Engineer: The target is the cold shock-like protein CspD from Alcanivoracaceae: MATGTVKWFNNAKGYGFVRPDEGGDDLFVHYSYIQEKGYKTLYTGQSVEYELLEASKGYHAVNLKPGAVPTTRRHRTGRRREREKSALST

The starting binder is a nanobody, numbered sequentially along its chain: EVQLVESGGGLVQPGGSLTLSCAASGSISGPHVSAWYRQAPGKKRELVAAIFYDGDPDYADSVKGRFTISRDNAKNSVYLQMNSLRAEDTAVYYCAVFPIRDPGNDHWGQGTLVTVSS

A model of the two together, with the target as the first chain:
């Protein structure tokens, strides 16, 4: 089991590339390799888990499991609350 | 049994241009993605550009605006036009094809060297 980060994924064409976290070549992925029900997509920067299969001239990612998509809004809300505290709301 | 042959590599000065070609020995049936990768010494192979079999391209951020991938279906060929070349573009460039509905049957070329040096 290996982990990586989505470099980019093209929803219209259903393909993209993943950068392995531990190093190695960028890996081709297709939406049919994603281990989820329903509409299958990935987001730039999303963490993924996958199995590496050795192919004739490299490695191939299969059984790809998407990680949680981090909500950047939660981090910005935290900073906003910090500003509200220091602003003295009177 | 498709074989990919890259050509067009060589020595070029910074700011210069070079065109790489990738010729397939036969037609690739069905939907596929063609791509250019590069590998600098001591580094991993990184994706440079990809093109869907219908002609829609995608690029790595590091080459957007400088490189253009294109295809000529009549010649079973894919091209990479490289402009405004920099020293960090020095690498072995590999052509690859990923058959979408046959994921174990990826095709790779042997590579062509591009050296950007004064």
């Amino acid at each position: 089991m290996a982990t990586g980060t989505v470099k980019w994924f093209n929803n219209a064409k259903g393909y993209g590339f993943v950068r392995p976290d531990e190093g190695g070549d960028d890996l081709f992925v297709h939406y049919s390799y994603i281990q989820e029900k329903g509409y299958k997509t990935l987001y730039t920067g999303q963490s993924v888990e996958y199995e590496l299969l050795e192919a004739s001239k490299g490695y191939h990612a299969v059984n790809l499991k998407p990680g949680a998509v981090p909500t950047t809004r939660r981090h910005r809300t935290g900073r906003r609350r910090e500003r509200e505290k220091s602003a003295l709301s009177t | 049994e498709v074989q990919l042959v890259e050509s067009g590599g060589g020595l070029v000065q910074p700011g210069g241009s070079l065109t790489l070609s990738c010729a397939a020995s036969g037609s690739i049936s069905g939907p596929h993605v063609s791509a250019w990768y590069r590998q600098a010494p001591g580094k991993k192979r990184e994706l440079v550009a990809a093109i869907f079999y219908d002609g829609d391209p995608d690029y790595a951020d590091s080459v957007k605006g400088r490189f253009t991938i294109s295809r000529d279906n009549a010649k079973n060929s894919v091209y990479l036009q490289m402009n405004s070349l920099r020293a960090e573009d020095t690498a072995v460039y590999y052509c690859a094809v990923f058959p979408i509905r046959d994921p174990g049957n990826d095709h790779w070329g042997q590579g062509t060297l591009v050296t950007v040096s004064s």

How does it sit on the target?

Analyst: All the structures and binding effects here are computed, not measured. The binder covers an aromatic patch formed by the target's W8, Y15, F17 and F28, using V33 in CDR1, A50, F52 and D58 in CDR2, F98 in CDR3, and framework residues Y37 and L47. Its R45 forms a salt bridge with target D25, while CDR3 reaches target H30, Y33 and H60.

Engineer: True or false: the first step, D56N/P57R, would cost the binder some of its binding.

Analyst: True, binding is predicted to fall. In CDR2, D56 rests against target K13, while P57 has no steady contact. Removing an acid and adding an arginine near a lysine may be unfavorable, but the variant has no reliable pose to confirm that. The starting design remains the current lead.

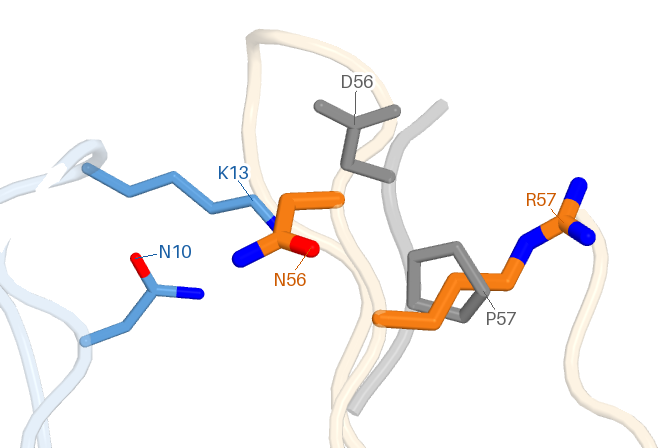
D56N/P57R laid onto the earlier pose, with old side chains in gray, new ones in orange, and target N10 and K13 in blue. Each close-up shows one of several predicted models, with close polar atoms joined by dashes; a bond that most other predictions lack is treated as absent in the text.

Engineer: How does D58E/F98Y/I100L alter the interaction?

Analyst: The predicted interaction is enhanced, and this becomes the current lead. In CDR2, E58 still touches target W8 and hydrogen-bonds to N10, but drops the bond to Y15. In CDR3, Y98 stays on target F17 and F28, while L100 reaches F28 as well as H30. Binder D56 also gains a salt bridge to target K13. Fuller packing may help, though no single mutation can take the credit.

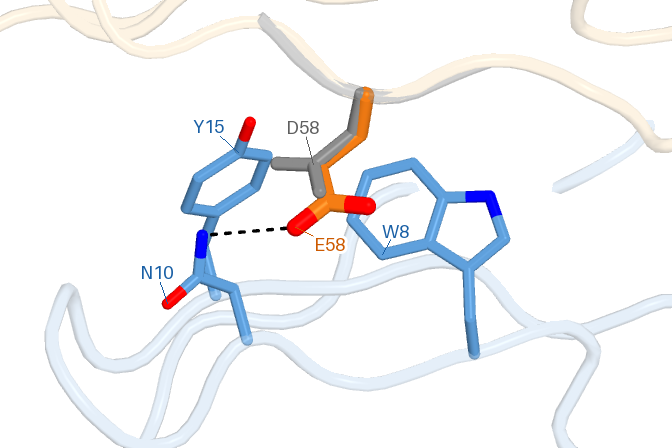
D58E with target W8, N10 and Y15, the old binder laid onto the new pose.

Engineer: Is A50V/D56Q affinity-enhancing, affinity-reducing or affinity-neutral?

Analyst: Strongly affinity-reducing, by prediction. In the lead's CDR2, A50 nestles against target W8, Y15 and F17, and D56 bonds to target N10 and K13. The variant cannot be placed with confidence. Valine may crowd the rings, and glutamine cannot keep the salt bridge.

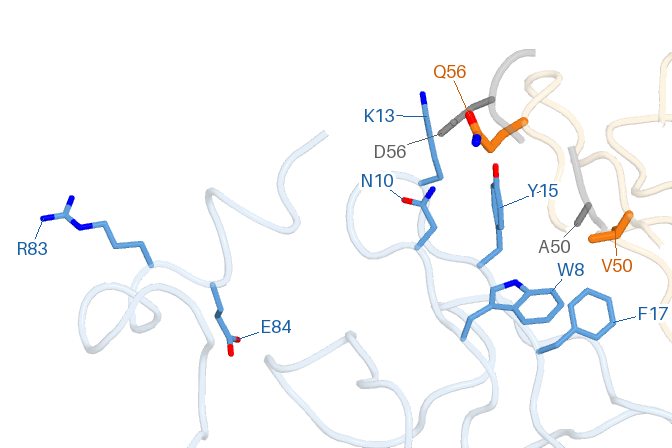
A50V/D56Q with target W8, N10, K13, Y15, F17, R83 and E84.

Engineer: True or false: A50Y/Y59L/Y98F would weaken binding.

Analyst: True, the predicted loss is large, and no dependable pose emerges. Binder Y59 in CDR2 only grazes target W8, and Y98F restores the starting residue over target F17 and F28. A bulky ring in place of the binder's small A50 is the likeliest cause, though this step does not isolate it.

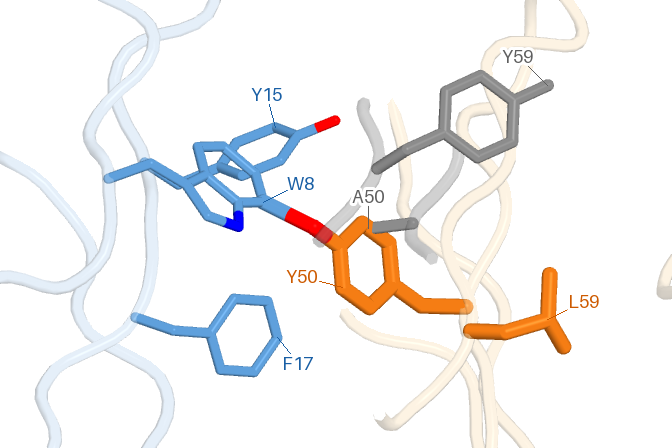
A50Y/Y59L with target W8, Y15 and F17.

Engineer: What does P57L/E58Y do to the interaction?

Analyst: It is greatly diminished in the model, leaving the pose uncertain. Binder P57 has no lasting contact but may shape CDR2, and tyrosine may fit poorly where E58 meets target W8 and N10.

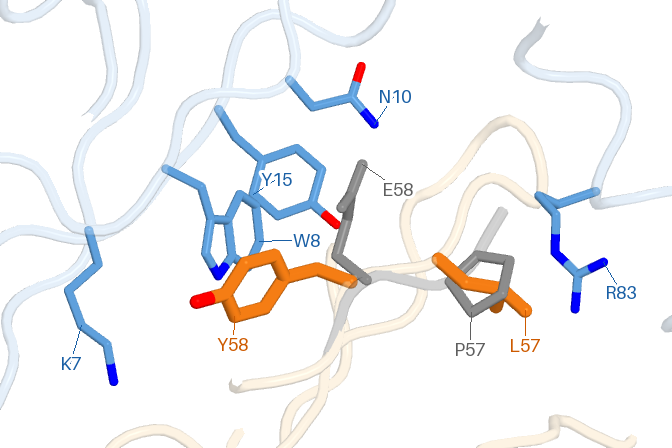
P57L/E58Y laid onto the earlier pose, with target K7, W8, N10, Y15 and R83.

Engineer: How would you categorise Y98N/G104E/D106P?

Analyst: As sharply reducing predicted affinity. In the lead's CDR3, Y98 covers target F17 and F28, G104 brushes target Y33 and H60, and D106 hydrogen-bonds to that histidine. The new contacts are uncertain, but the lost ring, the relocated charge or proline's backbone constraint could each hurt.

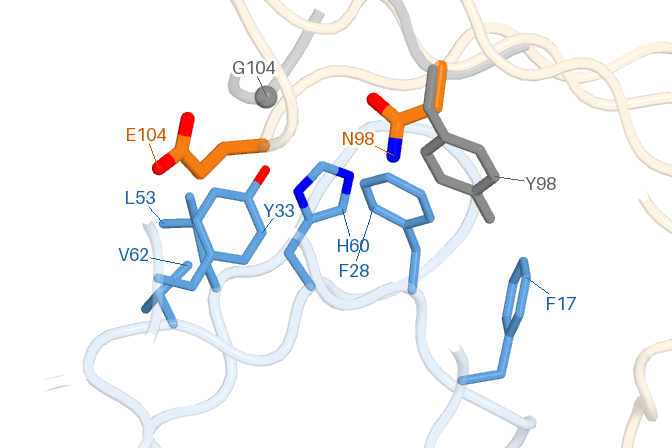
Y98N/G104E laid onto the earlier pose, with target F17, F28, Y33, L53, H60 and V62.

Engineer: True or false: E58L alone would cost some binding.

Analyst: True, modelled binding drops. Leucine keeps contact with target W8 and adds F17, but cannot hydrogen-bond to N10. The binder also loses Y37's bond to the target D26 backbone, A50's contact with W8 and D56's salt bridge to K13. A polar side chain seems to suit this edge of the aromatic patch better.

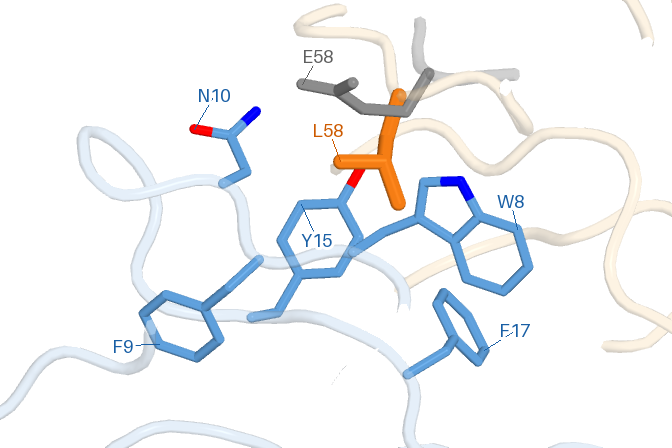
E58L with target W8, F9, N10, Y15 and F17.

Engineer: How does D54Q alter the interaction?

Analyst: It leaves the predicted interaction about the same, so the lead stays. D54 in CDR2 forms a salt bridge with target K13, whereas glutamine finds no steady partner. That bridge appears dispensable, perhaps because binder D56 pairs with the same lysine.

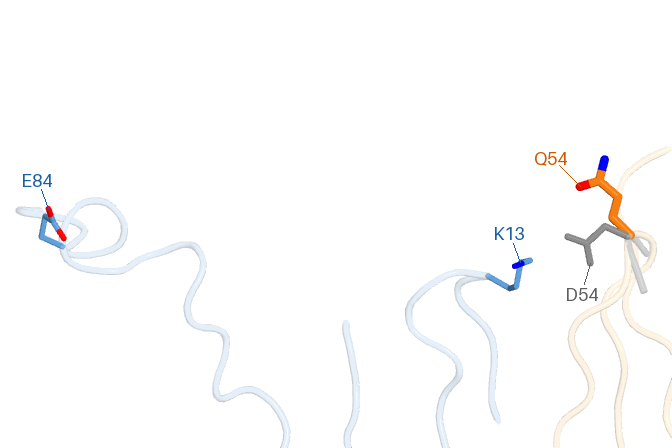
D54Q with target K13 and E84.

Engineer: Does A35W/D54Y/L100K enhance affinity, reduce it or leave it alone?

Analyst: It is predicted to reduce it severely, with no convincing pose. In the lead, A35 in CDR1 just reaches target F17, D54 pairs with target K13, and L100 lies on target F28 and H30. Tryptophan may be too large, and lysine may bring a charge onto a surface that offers it no acidic partner.

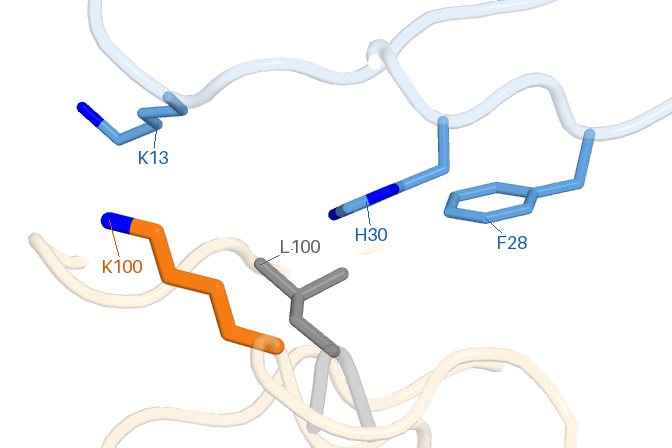
L100K with target K13, F28 and H30.

Engineer: True or false: A50G/F52N/Y53S would give up some binding.

Analyst: True, computed binding is weaker. In CDR2, G50 loses alanine's contacts with target W8, Y15 and F17, and N52 keeps target Y15 but leaves K13. Binder position 53 has no steady contact either way. The bond from E58 to target N10 also goes. Thinner packing at 50 and 52 is a plausible cause.

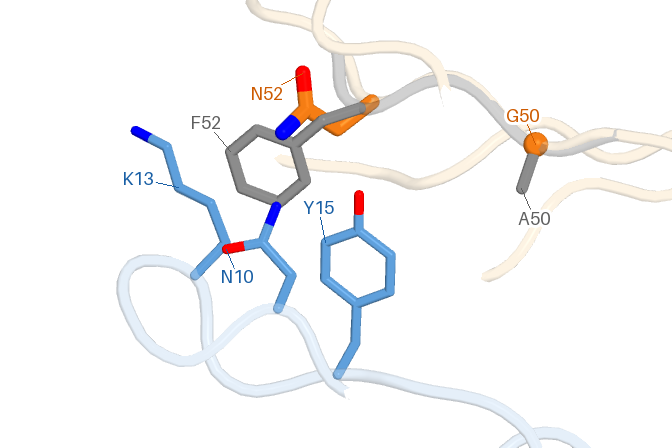
A50G/F52N with target N10, K13 and Y15, the old binder laid onto the new pose.

Engineer: What effect does V33L have on the interaction?

Analyst: It is essentially unaltered in the prediction, and the mutation is not kept. This CDR1 residue holds target Y15 but trades F28 for F17. CDR3 gains contacts with target H30 and H60, while binder Y37 and E58 lose hydrogen bonds, so the changes may cancel.

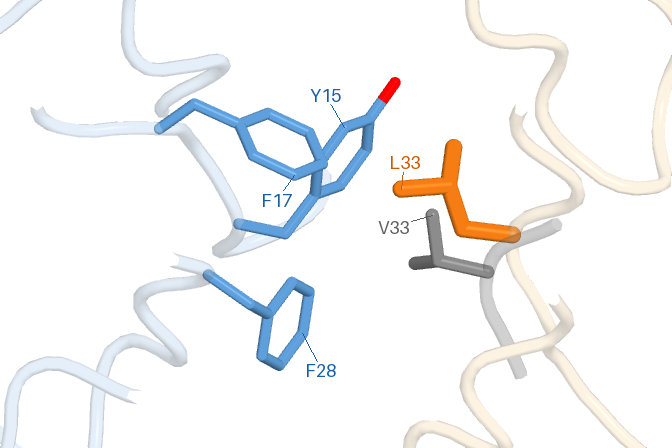
V33L with target Y15, F17 and F28.

Engineer: Which category fits F52Y/D106H?

Analyst: Affinity-reducing, by a wide predicted margin. Binder F52 lies against target K13 and Y15, and D106 bonds to target H60. The added hydroxyl or the swap from acid to histidine could disrupt these, but without a trustworthy pose the contacts cannot say which.

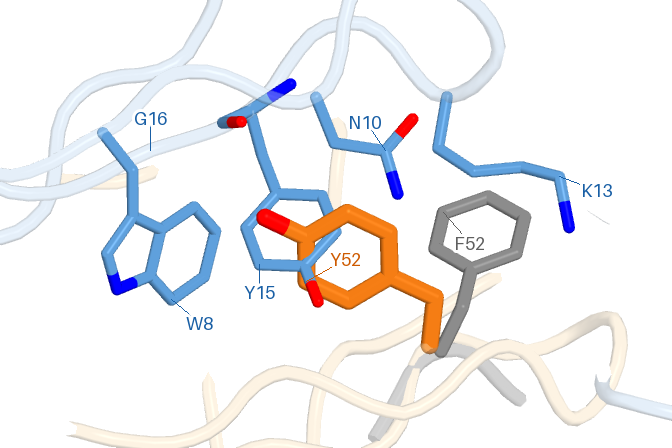
F52Y laid onto the earlier pose, with target W8, N10, K13, Y15 and G16.

Engineer: True or false: V33K/L100H would cost binding.

Analyst: True, much of the predicted binding is lost, and the binder has no settled placement. Its V33 covers target Y15 and F28, and its L100 covers F28 and H30. More polar replacements probably suit these rings poorly, especially the charged lysine.

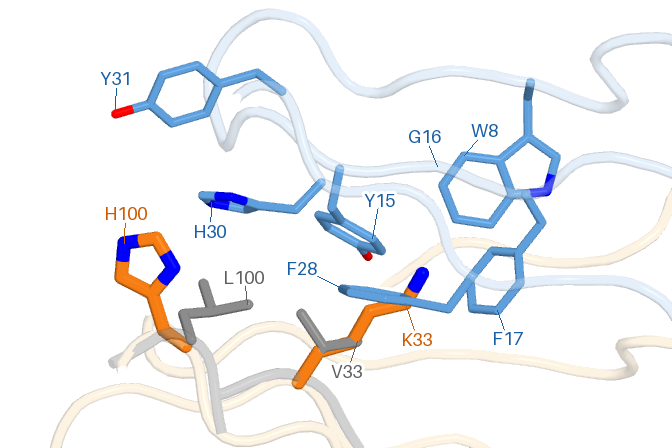
V33K/L100H laid onto the earlier pose, with target W8, Y15, G16, F17, F28, H30 and Y31.

Engineer: How does A35V/L100Y change the interaction?

Analyst: Hardly at all in predicted strength, so the lead stands. Binder V35 now rests on target F17, while A50 and Y98 lose that contact. Y100 leaves target F28, lies against K13, H30 and Y31, and hydrogen-bonds to the K13 backbone. The packing seems redistributed without net benefit.

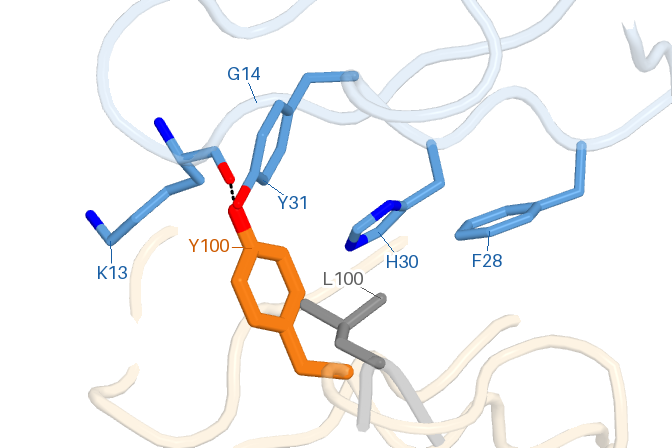
L100Y with target K13, G14, F28, H30 and Y31.

Engineer: Is F52D/E58N enhancing, reducing or neutral?

Analyst: Affinity-neutral in the model, and it is not carried forward. Binder D52 keeps phenylalanine's neighbors, adding a salt bridge to target K13 and a hydrogen bond to Y15. N58 retains target W8 but loses N10, and binder V33 and L100 come off target F28. The new polar bonds may offset those losses.

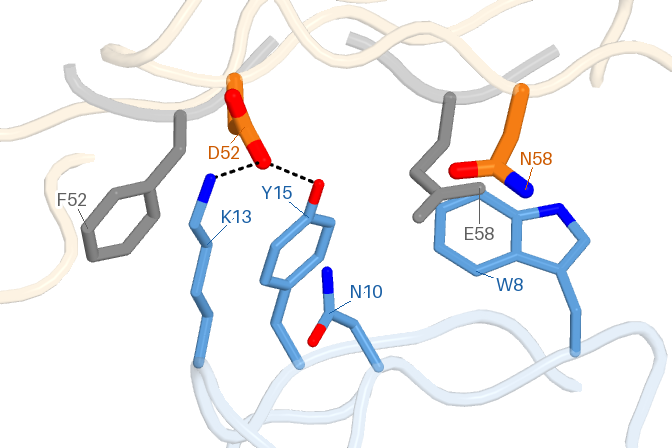
F52D/E58N with target W8, N10, K13 and Y15.

Engineer: True or false: F52I/L100T would loosen the binder's hold.

Analyst: True, binding is expected to weaken. Binder I52 still meets target K13 and Y15, but the smaller T100 keeps target H30 without reaching F28. The salt bridge from binder D56 to K13 also disappears. Either mutation could be responsible.

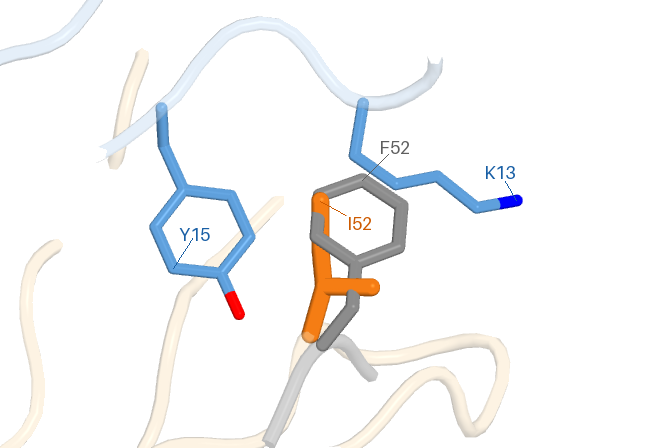
F52I with target K13 and Y15.

Engineer: How does V33I/Y53S alter the interaction?

Analyst: The computed interaction is enhanced, making this the current lead. Binder I33 covers target Y15 and F28 as valine does, and position 53 still has no steady contact. Elsewhere, binder E58, Y98 and D106 gain contacts with target N10, H60 and S56 respectively, while A50 leaves target F17 and L100 leaves F28. Isoleucine may fill the space better while preserving valine's branching, but the two mutations are not separated.

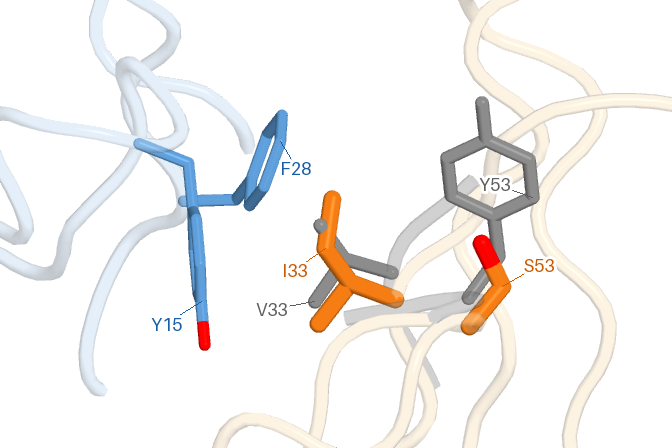
V33I/Y53S with target Y15 and F28.

Engineer: How would you categorise G104L?

Analyst: Affinity-enhancing, by prediction, and it becomes the current lead. In CDR3, G104 offers only a backbone hydrogen bond to target S56, whereas leucine settles against target L53, A55 and H60. Binder L100 and P103 gain contacts with target H30, although Y37 and D106 each lose a hydrogen bond. This mutation acts alone, and the gain probably comes from covering a largely nonpolar patch.

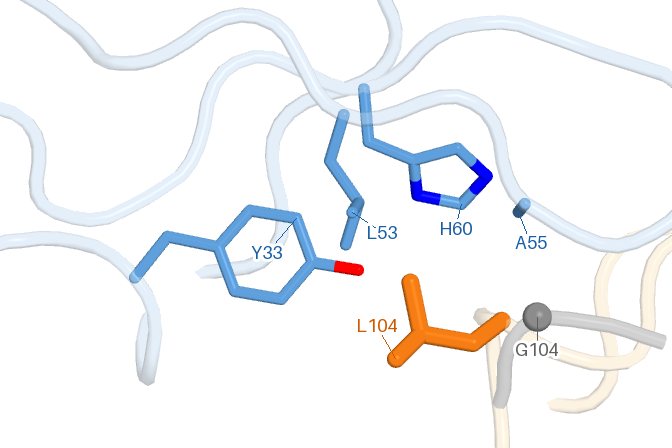
G104L with target Y33, L53, A55 and H60.

Engineer: True or false: F52L/Y98K/L104Y would cost some binding.

Analyst: True, predicted binding falls steeply, and no reliable pose remains. In the lead, F52 meets target K13 and Y15, Y98 spans target F17, F28 and H60, and L104 covers target L53, A55 and H60. Burying lysine at 98 is a likely penalty, though the other shape changes may contribute.

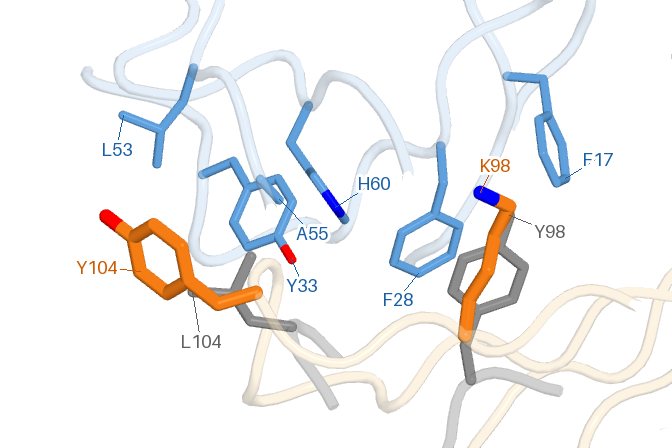
Y98K/L104Y with target F17, F28, Y33, L53, A55 and H60.

Engineer: Which design comes out best overall?

Analyst: The one carrying V33I/Y53S/D58E/F98Y/I100L/G104L, which has a confidently modelled interface and is predicted to bind far better than the start: EVQLVESGGGLVQPGGSLTLSCAASGSISGPHISAWYRQAPGKKRELVAAIFSDGDPEYADSVKGRFTISRDNAKNSVYLQMNSLRAEDTAVYYCAVYPLRDPLNDHWGQGTLVTVSS

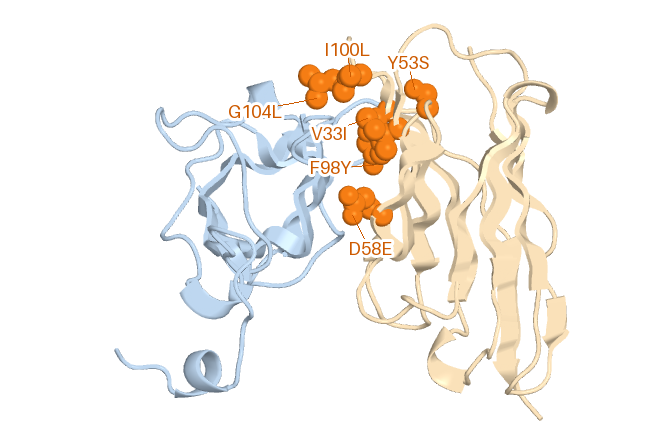
The whole final complex, with the target in pale blue, the binder in pale orange, and side chains that differ from the start as orange spheres.

Engineer: What does this target want from a binder?

Analyst: The predictions favor close, largely nonpolar cover of target W8, Y15, F17 and F28, supplied by the binder's I33, small A50, F52 and aromatic Y98. Framework Y37, R45 and L47 also carry the interface, though no step varies them. In CDR3, leucine suits position 100 beside target H30, and leucine at 104, against target L53, A55 and H60, has the clearest individual support.

Around that core, they favor polar partners: binder E58 for target N10, and an acid such as D56 near target K13. Binder D54 is replaceable by glutamine, and D52 and Y100 are each tolerated alongside another mutation.

They disfavor leucine at binder position 58. On the weaker evidence of combined mutations, they also argue against enlarging or removing the side chain at 50, losing the ring at 98, replacing the acids at 56 and 106, or putting lysine at 33, 98 or 100.